The surface in question lies on an Lrp/AsnC ligand binding domain-containing protein from Amaricoccus sp., where a helix runs through a short loop into a neighbouring strand. The helix offers aromatic and acidic side chains, and the strand is a mix of polar and hydrophobic ones. The binder was a 125-residue nanobody.

Target sequence: MICVFIQLRCHPGRTYEVADAIYDREFASELFSTSGDWDLIMKVYIPDDEDVGRFVNERLRDIPHVERSLTTMTFRAF

Starting nanobody: QVQLVESGGGLVQAGGSLRLSCAASGRTDIIKTMGWFRQAPGKEREFVAAIGVVRTFAYYADSVKGRFTISRDNAKNTVYLQMNSLKPEDTAVYYCAASPKRSFLIFVRGDELYWGQGTQVTVSS

Predicted complex (target, then binder):
Amino acid sequence: MICVFIQLRCHPGRTYEVADAIYDREFASELFSTSGDWDLIMKVYIPDDEDVGRFVNERLRDIPHVERSLTTMTFRAF
Amino acid sequence: QVQLVESGGGLVQAGGSLRLSCAASGRTDIIKTMGWFRQAPGKEREFVAAIGVVRTFAYYADSVKGRFTISRDNAKNTVYLQMNSLKPEDTAVYYCAASPKRSFLIFVRGDELYWGQGTQVTVSS
Repeated sequence: MICVFIQLRCHPGRTYEVADAIYDREFASELFSTSGDWDLIMKVYIPDDEDVGRFVNERLRDIPHVERSLTTMTFRAF
Repeated sequence: QVQLVESGGGLVQAGGSLRLSCAASGRTDIIKTMGWFRQAPGKEREFVAAIGVVRTFAYYADSVKGRFTISRDNAKNTVYLQMNSLKPEDTAVYYCAASPKRSFLIFVRGDELYWGQGTQVTVSS
């Protein structure tokens, strides 16, 4: 499993609906509302044999009201 | 039948910190979301923060983002609100609430939740 963080910018006034959609789908292990330029950040574990870009795109495209996303790859923690 | 008991309220200087606790009892197996609301004198009750019970999913009102942290102790059926950098505007009765639904939207609306009796937080300038 590899760990990635995905930040989401949601359409104005729709962040709760995006959060509920992520909650219902259960592909994220953690989710937080955030301050600043992004509305949400989530922690996602992806199988080692998956293409990260494909995995993320397939799961995000079905979520309405997402304006932008940013996937940050992670490497071994200290 | 869910009972919620808040604790940890009190009087604090601006810039200070408090940690609120909410212990759940009774039919805790049905709870999917827990969190906090607050009500200042003469104002409507407003959402503060919520946390999912099954997974660590946390949502905050804009007014408290970066200052408040919600957390949960699975073993004790207890939710905490760590309140840092407190302002006089944070003065309110803080209510713990619980929902049988996995929905922040439903929780934030505040309809048909289980409620605690509240704990007073007073922030002096």

Residues are numbered sequentially along each chain, without an antibody numbering scheme. All structures and binding effects here were computed rather than measured, and they may be mistaken. Each trial was made on, and compared with, the best design up to that point, called the parent sequence.

## Trial 1: R102->H

With R102->H in the binder's CDR3, predicted affinity for the target was lower than that of the starting sequence. Neither molecule could be placed reliably on the target, so there were no contacts to explain the difference. The arginine stayed.

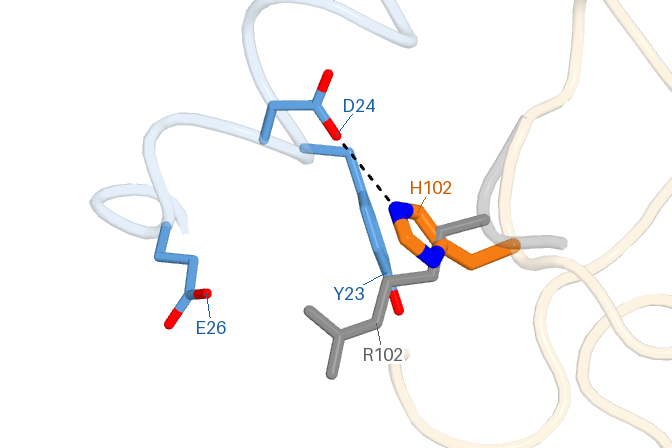
R102->H is shown with the old side chain in gray, the new one in orange, and target Y23, D24 and E26 in blue. The close-ups each come from a single predicted structure, whose polar contacts are dashed; the discussion ignores those that don't recur across predictions.

## Trial 2: R102->G

R102->G, at the same position, was expected to leave the binder holding the target less tightly. Glycine removes the charged side chain and loosens the backbone, but with the binding mode still undefined, neither effect could be singled out. The starting sequence remained the parent.

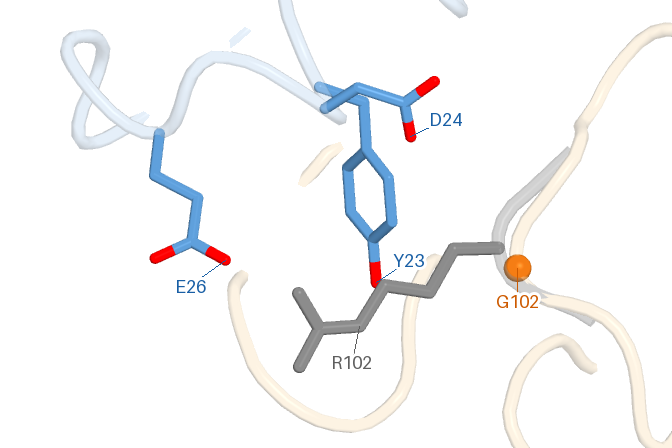
R102->G is shown with target Y23, D24 and E26.

## Trial 3: G52->T

G52->T in CDR2 made the nanobody a far better predicted binder than the parent sequence. A well-defined complex now emerged, with T52 resting against Y23 on the target helix. Threonine supplies a small surface for an aromatic ring to lean on, and its branched side chain restricts a backbone that glycine leaves flexible. Either effect may have helped settle CDR2. The substitution was carried forward.

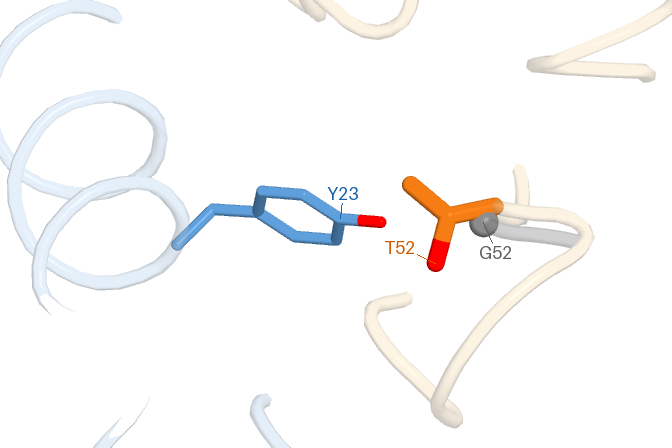
G52->T is shown beside target Y23.

## Trial 4: V108->I

The V108->I variant, altered in CDR3, was predicted to engage the target far less strongly than the parent sequence. V108 had lain against target Y16, and with isoleucine the complex was no longer well defined. Isoleucine is only one carbon larger, which suggested little spare room beside that ring. Valine was retained.

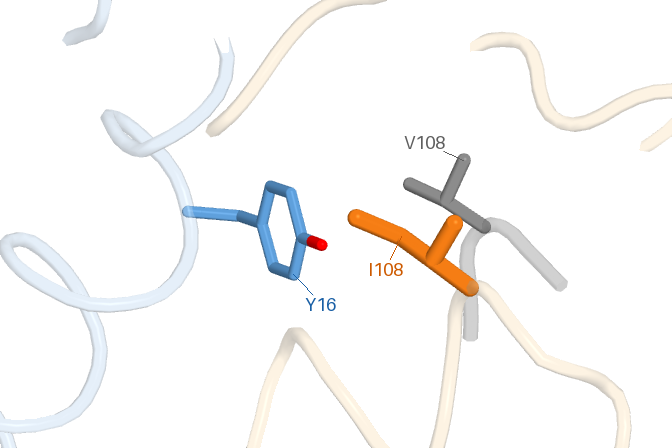
V108->I is shown beside target Y16.

## Trial 5: R102->H

For R102->H, now on the parent carrying T52, computed affinity was about unchanged. R102 had formed salt bridges with target D20 and D24 while leaning on Y23. Histidine gave up both salt bridges, but stayed against Y23 and added a hydrogen bond to it. Exposed salt bridges often contribute little because water competes for the charges, so this may have been an even exchange. The substitution was not adopted.

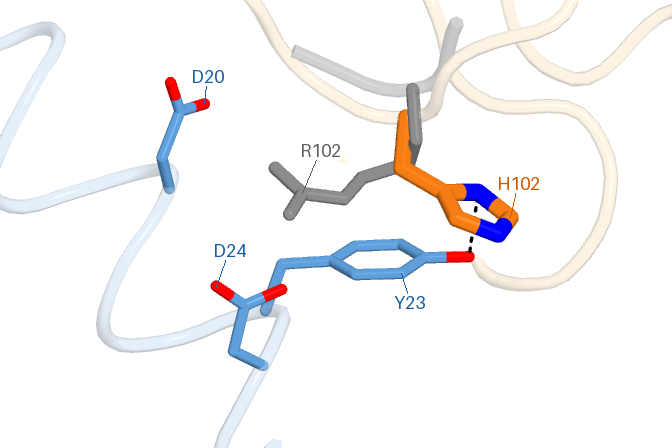
R102->H is shown with target D20, Y23 and D24.

## Trial 6: L105->I

In the prediction, L105->I in CDR3 left the binder gripping the target far less tightly. L105 had been in contact with target Y16, whereas the variant had no dependable placement. The two side chains are the same size, but isoleucine branches closer to the backbone, and this parent's arrangement around Y16 apparently could not accommodate that shape. Leucine stayed.

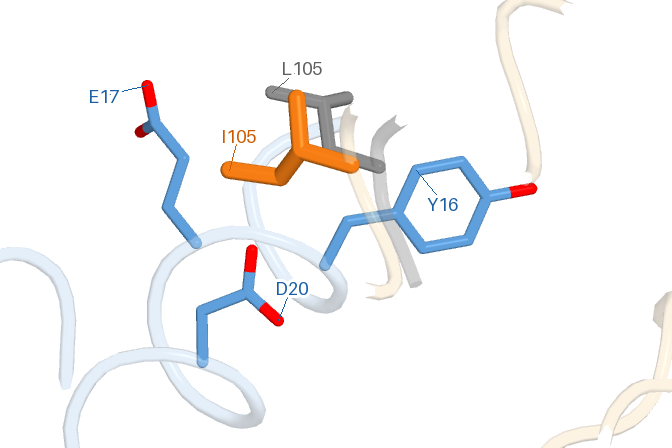
L105->I is shown with target Y16, E17 and D20.

## Trial 7: V108->T

Relative to the parent sequence, V108->T made the nanobody a far poorer predicted binder. Valine's contact with target Y16 gave way to an unresolved binding mode. Threonine has nearly the shape of valine but replaces a methyl with a hydroxyl. Together with the isoleucine result, this suggested that the position needed a side chain both compact and nonpolar. The variant was discarded.

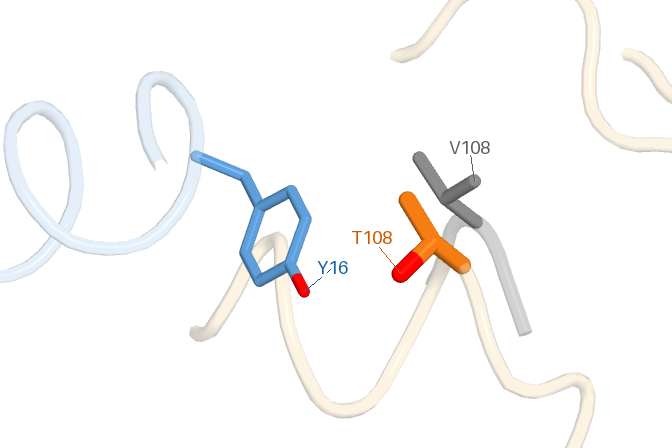
V108->T is shown beside target Y16.

## Trial 8: F57->W

The F57->W variant in CDR2 engaged the target far less strongly than the parent sequence, as modelled. F57 had spanned the site, touching target I22 and Y23 in the helix, A28 in the loop, and E30 and L31 in the strand. No convincing complex formed with tryptophan. A phenyl ring with such close neighbours probably left no space for a larger indole, and phenylalanine was kept.

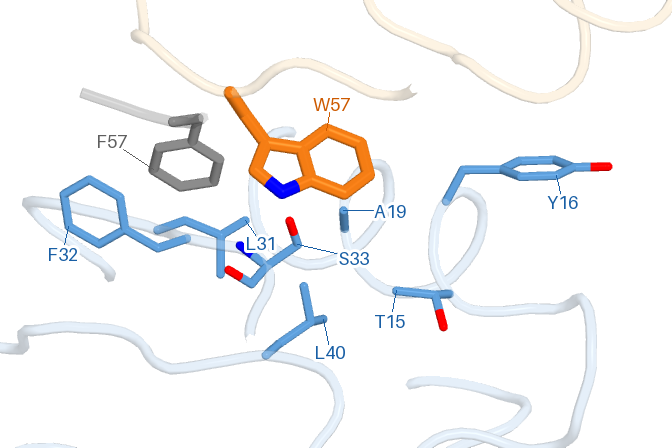
F57->W is shown with target residues including Y16, A19, L31, F32 and S33.

## Trial 9: F104->L

With F104->L in CDR3, predicted affinity fell far below that of the parent sequence. F104 had covered target A19 while its backbone hydrogen-bonded to D20, and the leucine variant could not be positioned with confidence. A small alanine leaves a shallow patch on a helix, which a flat ring may fill better than a branched aliphatic chain. The parent was unchanged.

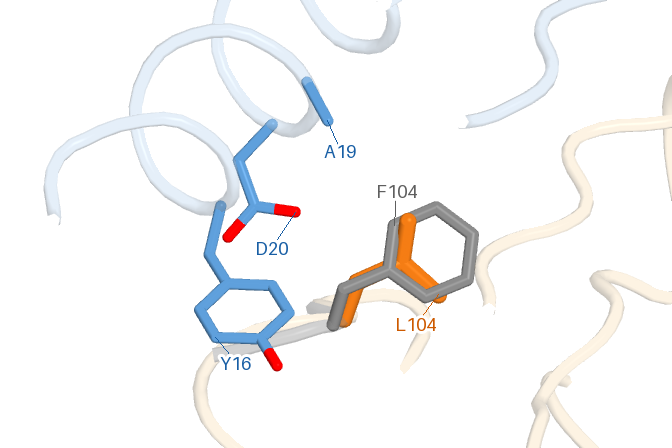
F104->L is shown with target Y16, A19 and D20.

## Trial 10: V54->G and L105->D

Together, V54->G in CDR2 and L105->D in CDR3 were expected to leave the nanobody bound far less tightly. The V54 backbone had hydrogen-bonded to target Y23, and L105 had touched Y16; the variant had no settled orientation. Glycine may have loosened CDR2, and aspartate would have brought negative charge near target E17 and D20. The two effects could not be separated, and neither substitution was kept.

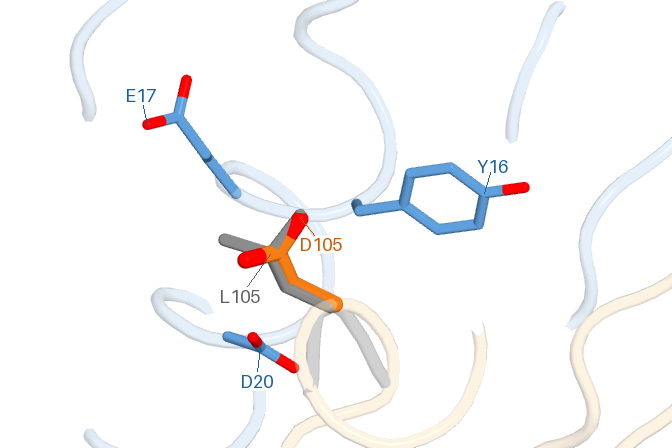
L105->D is shown with target Y16, E17 and D20, with the variant laid onto the earlier design's pose.

## Trial 11: R102->H and I106->A

The CDR3 pair R102->H and I106->A made the nanobody a better predicted binder than the parent sequence. H102 again traded the salt bridges to target D20 and D24 for a hydrogen bond to Y23. Position 106 made no persistent target contact as either isoleucine or alanine, while binder Y59 gained a contact with target A19.

Because R102->H alone had been neutral on this same parent, the gain appeared to need I106->A, by itself or in concert with histidine. Its effect was presumably indirect, perhaps letting the loops settle differently. Both substitutions were carried forward.

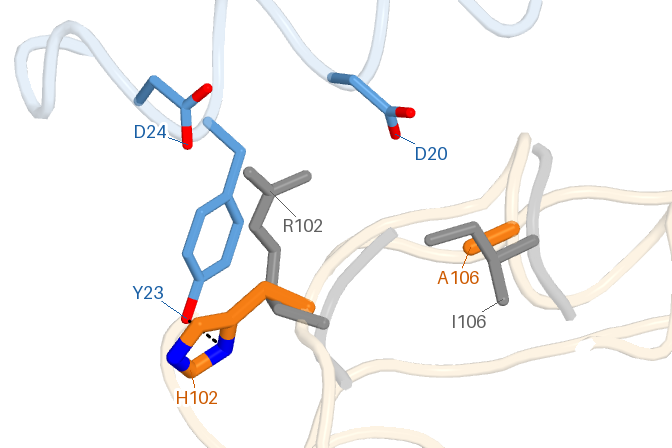
R102->H and I106->A are shown with target D20, Y23 and D24.

## Trial 12: Y59->V

The Y59->V variant in CDR2 was computed to engage the target more strongly than the parent sequence. Y59 had reached target T15, Y16, A19 and S33, and valine kept only Y16 and S33. Around it, binder F47 in the framework and F104 in CDR3 came into contact with target Y16, while L105 lost its contact with that residue. Trimming the bulky tyrosine seemed to let other aromatic rings gather around Y16, outweighing what was given up. V59 joined the parent sequence.

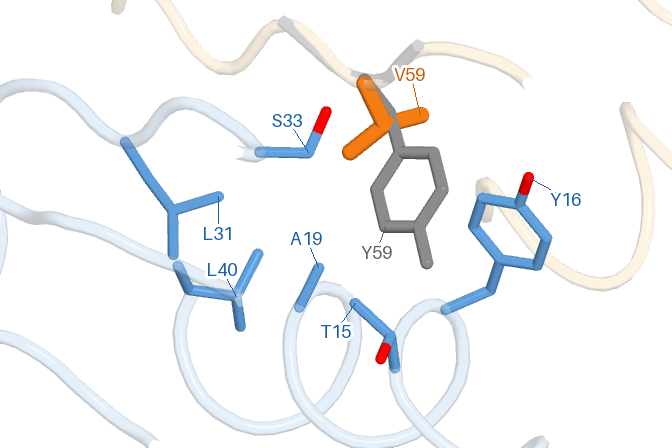
Y59->V is shown with target T15, Y16, A19, L31, S33 and L40.

## Trial 13: R55->G and H102->P

For R55->G in CDR2 combined with H102->P in CDR3, predicted affinity was lower than the parent's. R55 had hydrogen-bonded to the backbone of target Y23 and lain along Y23, E26 and S29, whereas glycine only grazed S29. Proline still touched Y23 but lacked histidine's hydrogen bond.

The backbone hydrogen bonds from binder V54 to target Y23 and from binder T56 to target S29 also disappeared, although T56 gained a contact with E30. The thinner hydrogen-bond network plausibly explained the decline, but neither substitution could be blamed alone. Both were dropped.

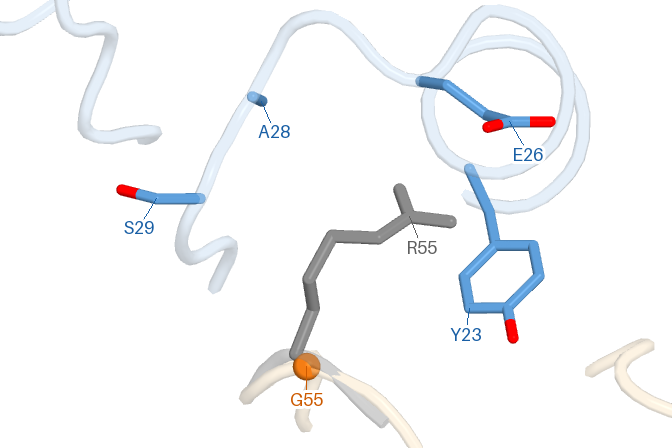
R55->G is shown with target Y23, E26, A28 and S29.

## Trial 14: R55->H

R55->H was predicted to leave the binder holding the target less tightly. Histidine merely brushed target Y23, A28 and S29, losing arginine's hydrogen bond to the Y23 backbone and its closer fit along the loop. It was probably too short and rigid to follow the end of the helix in the same way. Arginine stayed.

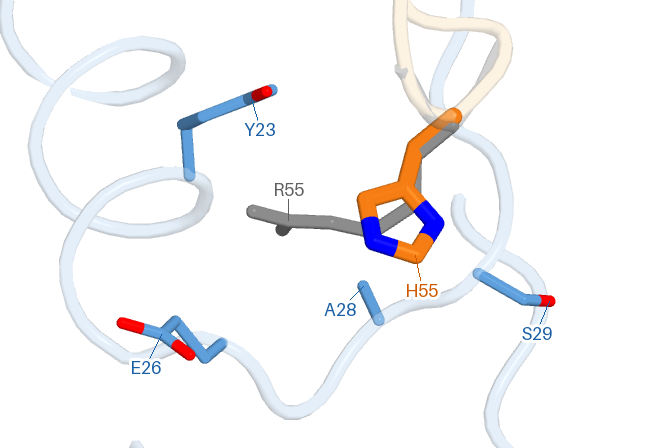
R55->H is shown with target Y23, E26, A28 and S29.

## Trial 15: T52->S and R55->K

Two conservative CDR2 substitutions, T52->S and R55->K, made the nanobody a poorer predicted binder than the parent sequence. Serine, lacking threonine's methyl, hardly reached target Y23. Lysine preserved the contact with Y23 and the hydrogen bond to its backbone, but lost E26 and S29.

As in trial 13, binder V54 and T56 lost their backbone hydrogen bonds to target Y23 and S29, respectively, and T56 picked up E30. Binder L105 also replaced F104 against target Y16. Positive charge at 55 thus did not preserve the arrangement in this variant, though serine may have shared responsibility. Neither substitution was retained.

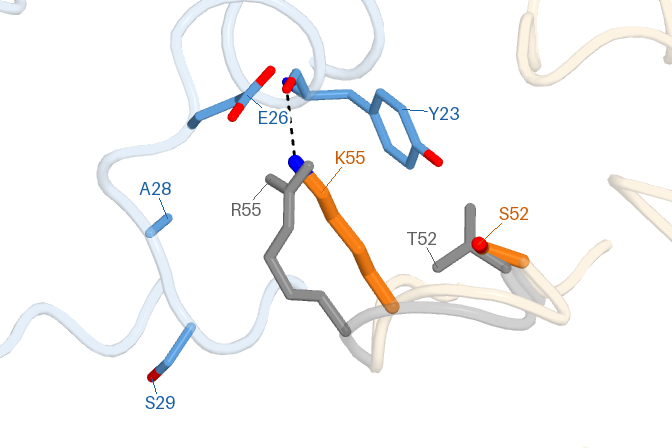
T52->S and R55->K are shown with target Y23, E26, A28 and S29.

## Trial 16: L105->I

The L105->I variant, made on the current parent sequence, was modelled as engaging the target about as strongly as that parent. Isoleucine kept leucine's contact with target E17 and its backbone hydrogen bond to D20, and added a contact with Y16. Neighbouring binder F104 shifted its packing from Y16 to D20.

The same substitution had been very costly in trial 6. The intervening changes at 59, 102 and 106 may have made the interface less dependent on the exact shape of residue 105. With no clear gain, leucine was kept.

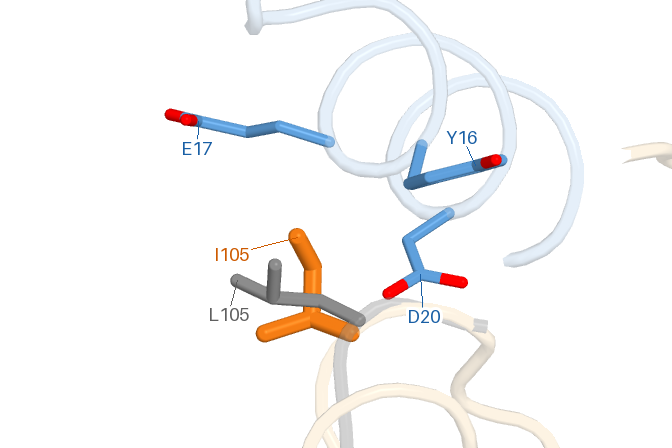
L105->I is shown with target Y16, E17 and D20.

## Trial 17: F104->K

With F104->K in CDR3, computed affinity was far lower than the parent's. F104 had sat against target Y16 and A19, with its backbone bonded to D20, and the lysine variant gave no trustworthy complex. Although lysine might look suited to an acidic helix, both it and leucine fared badly here, pointing to a need for the aromatic ring. The substitution was rejected.

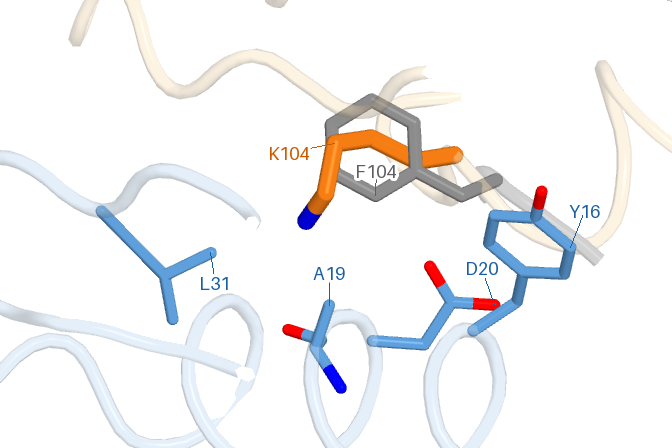
F104->K is shown with target Y16, A19, D20 and L31, with the variant laid onto the earlier design's pose.

## What the predictions favor

The best design overall came from trial 12 and carried G52->T, Y59->V, R102->H and I106->A. It was predicted to bind far better than the starting nanobody, through a confidently modelled interface.

Final nanobody: QVQLVESGGGLVQAGGSLRLSCAASGRTDIIKTMGWFRQAPGKEREFVAAITVVRTFAVYADSVKGRFTISRDNAKNTVYLQMNSLKPEDTAVYYCAASPKHSFLAFVRGDELYWGQGTQVTVSS

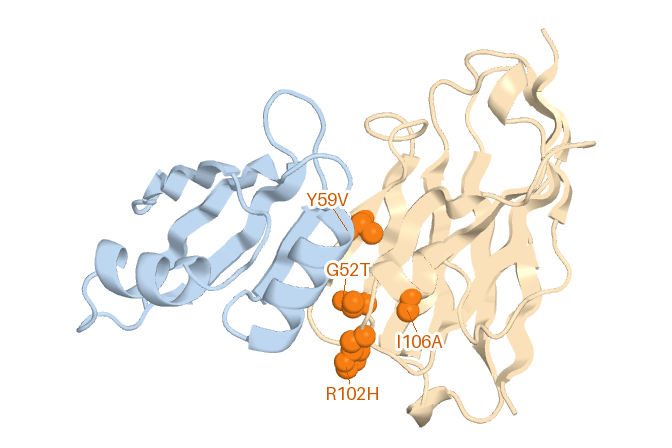
The final complex is shown with the target in pale blue, the binder in pale orange, and side chains that differ from the start as orange spheres.

The predictions favor a binder that pairs with the target strand while enclosing both tyrosines of the helix. Binder T56 and A58 made backbone-to-backbone hydrogen bonds along target S29, L31 and S33, and framework Y60 and K65 extended the network to target Y16, S33 and T34.

Around target Y23, the preferred binder residues were a small branched threonine at 52, a long arginine at 55, and phenylalanine at 57 bridging helix and strand. Histidine served as well as arginine at 102 once T52 was present, so those salt bridges appeared dispensable.

Around target Y16 and A19, the predictions favor an aromatic ring at binder 104 and compact nonpolar valines at 59 and 108, supported by F47. Leucine was the safer choice at 105, and alanine suited 106 alongside H102. Target D20 was held by binder S103 and the backbone of 104 and 105, without a charged partner.

The changes to avoid are extra bulk at 57 or 108, polarity at 108, loss of the ring at 104, glycine at 52, a shorter side chain at 55 and, more tentatively, negative charge at 105.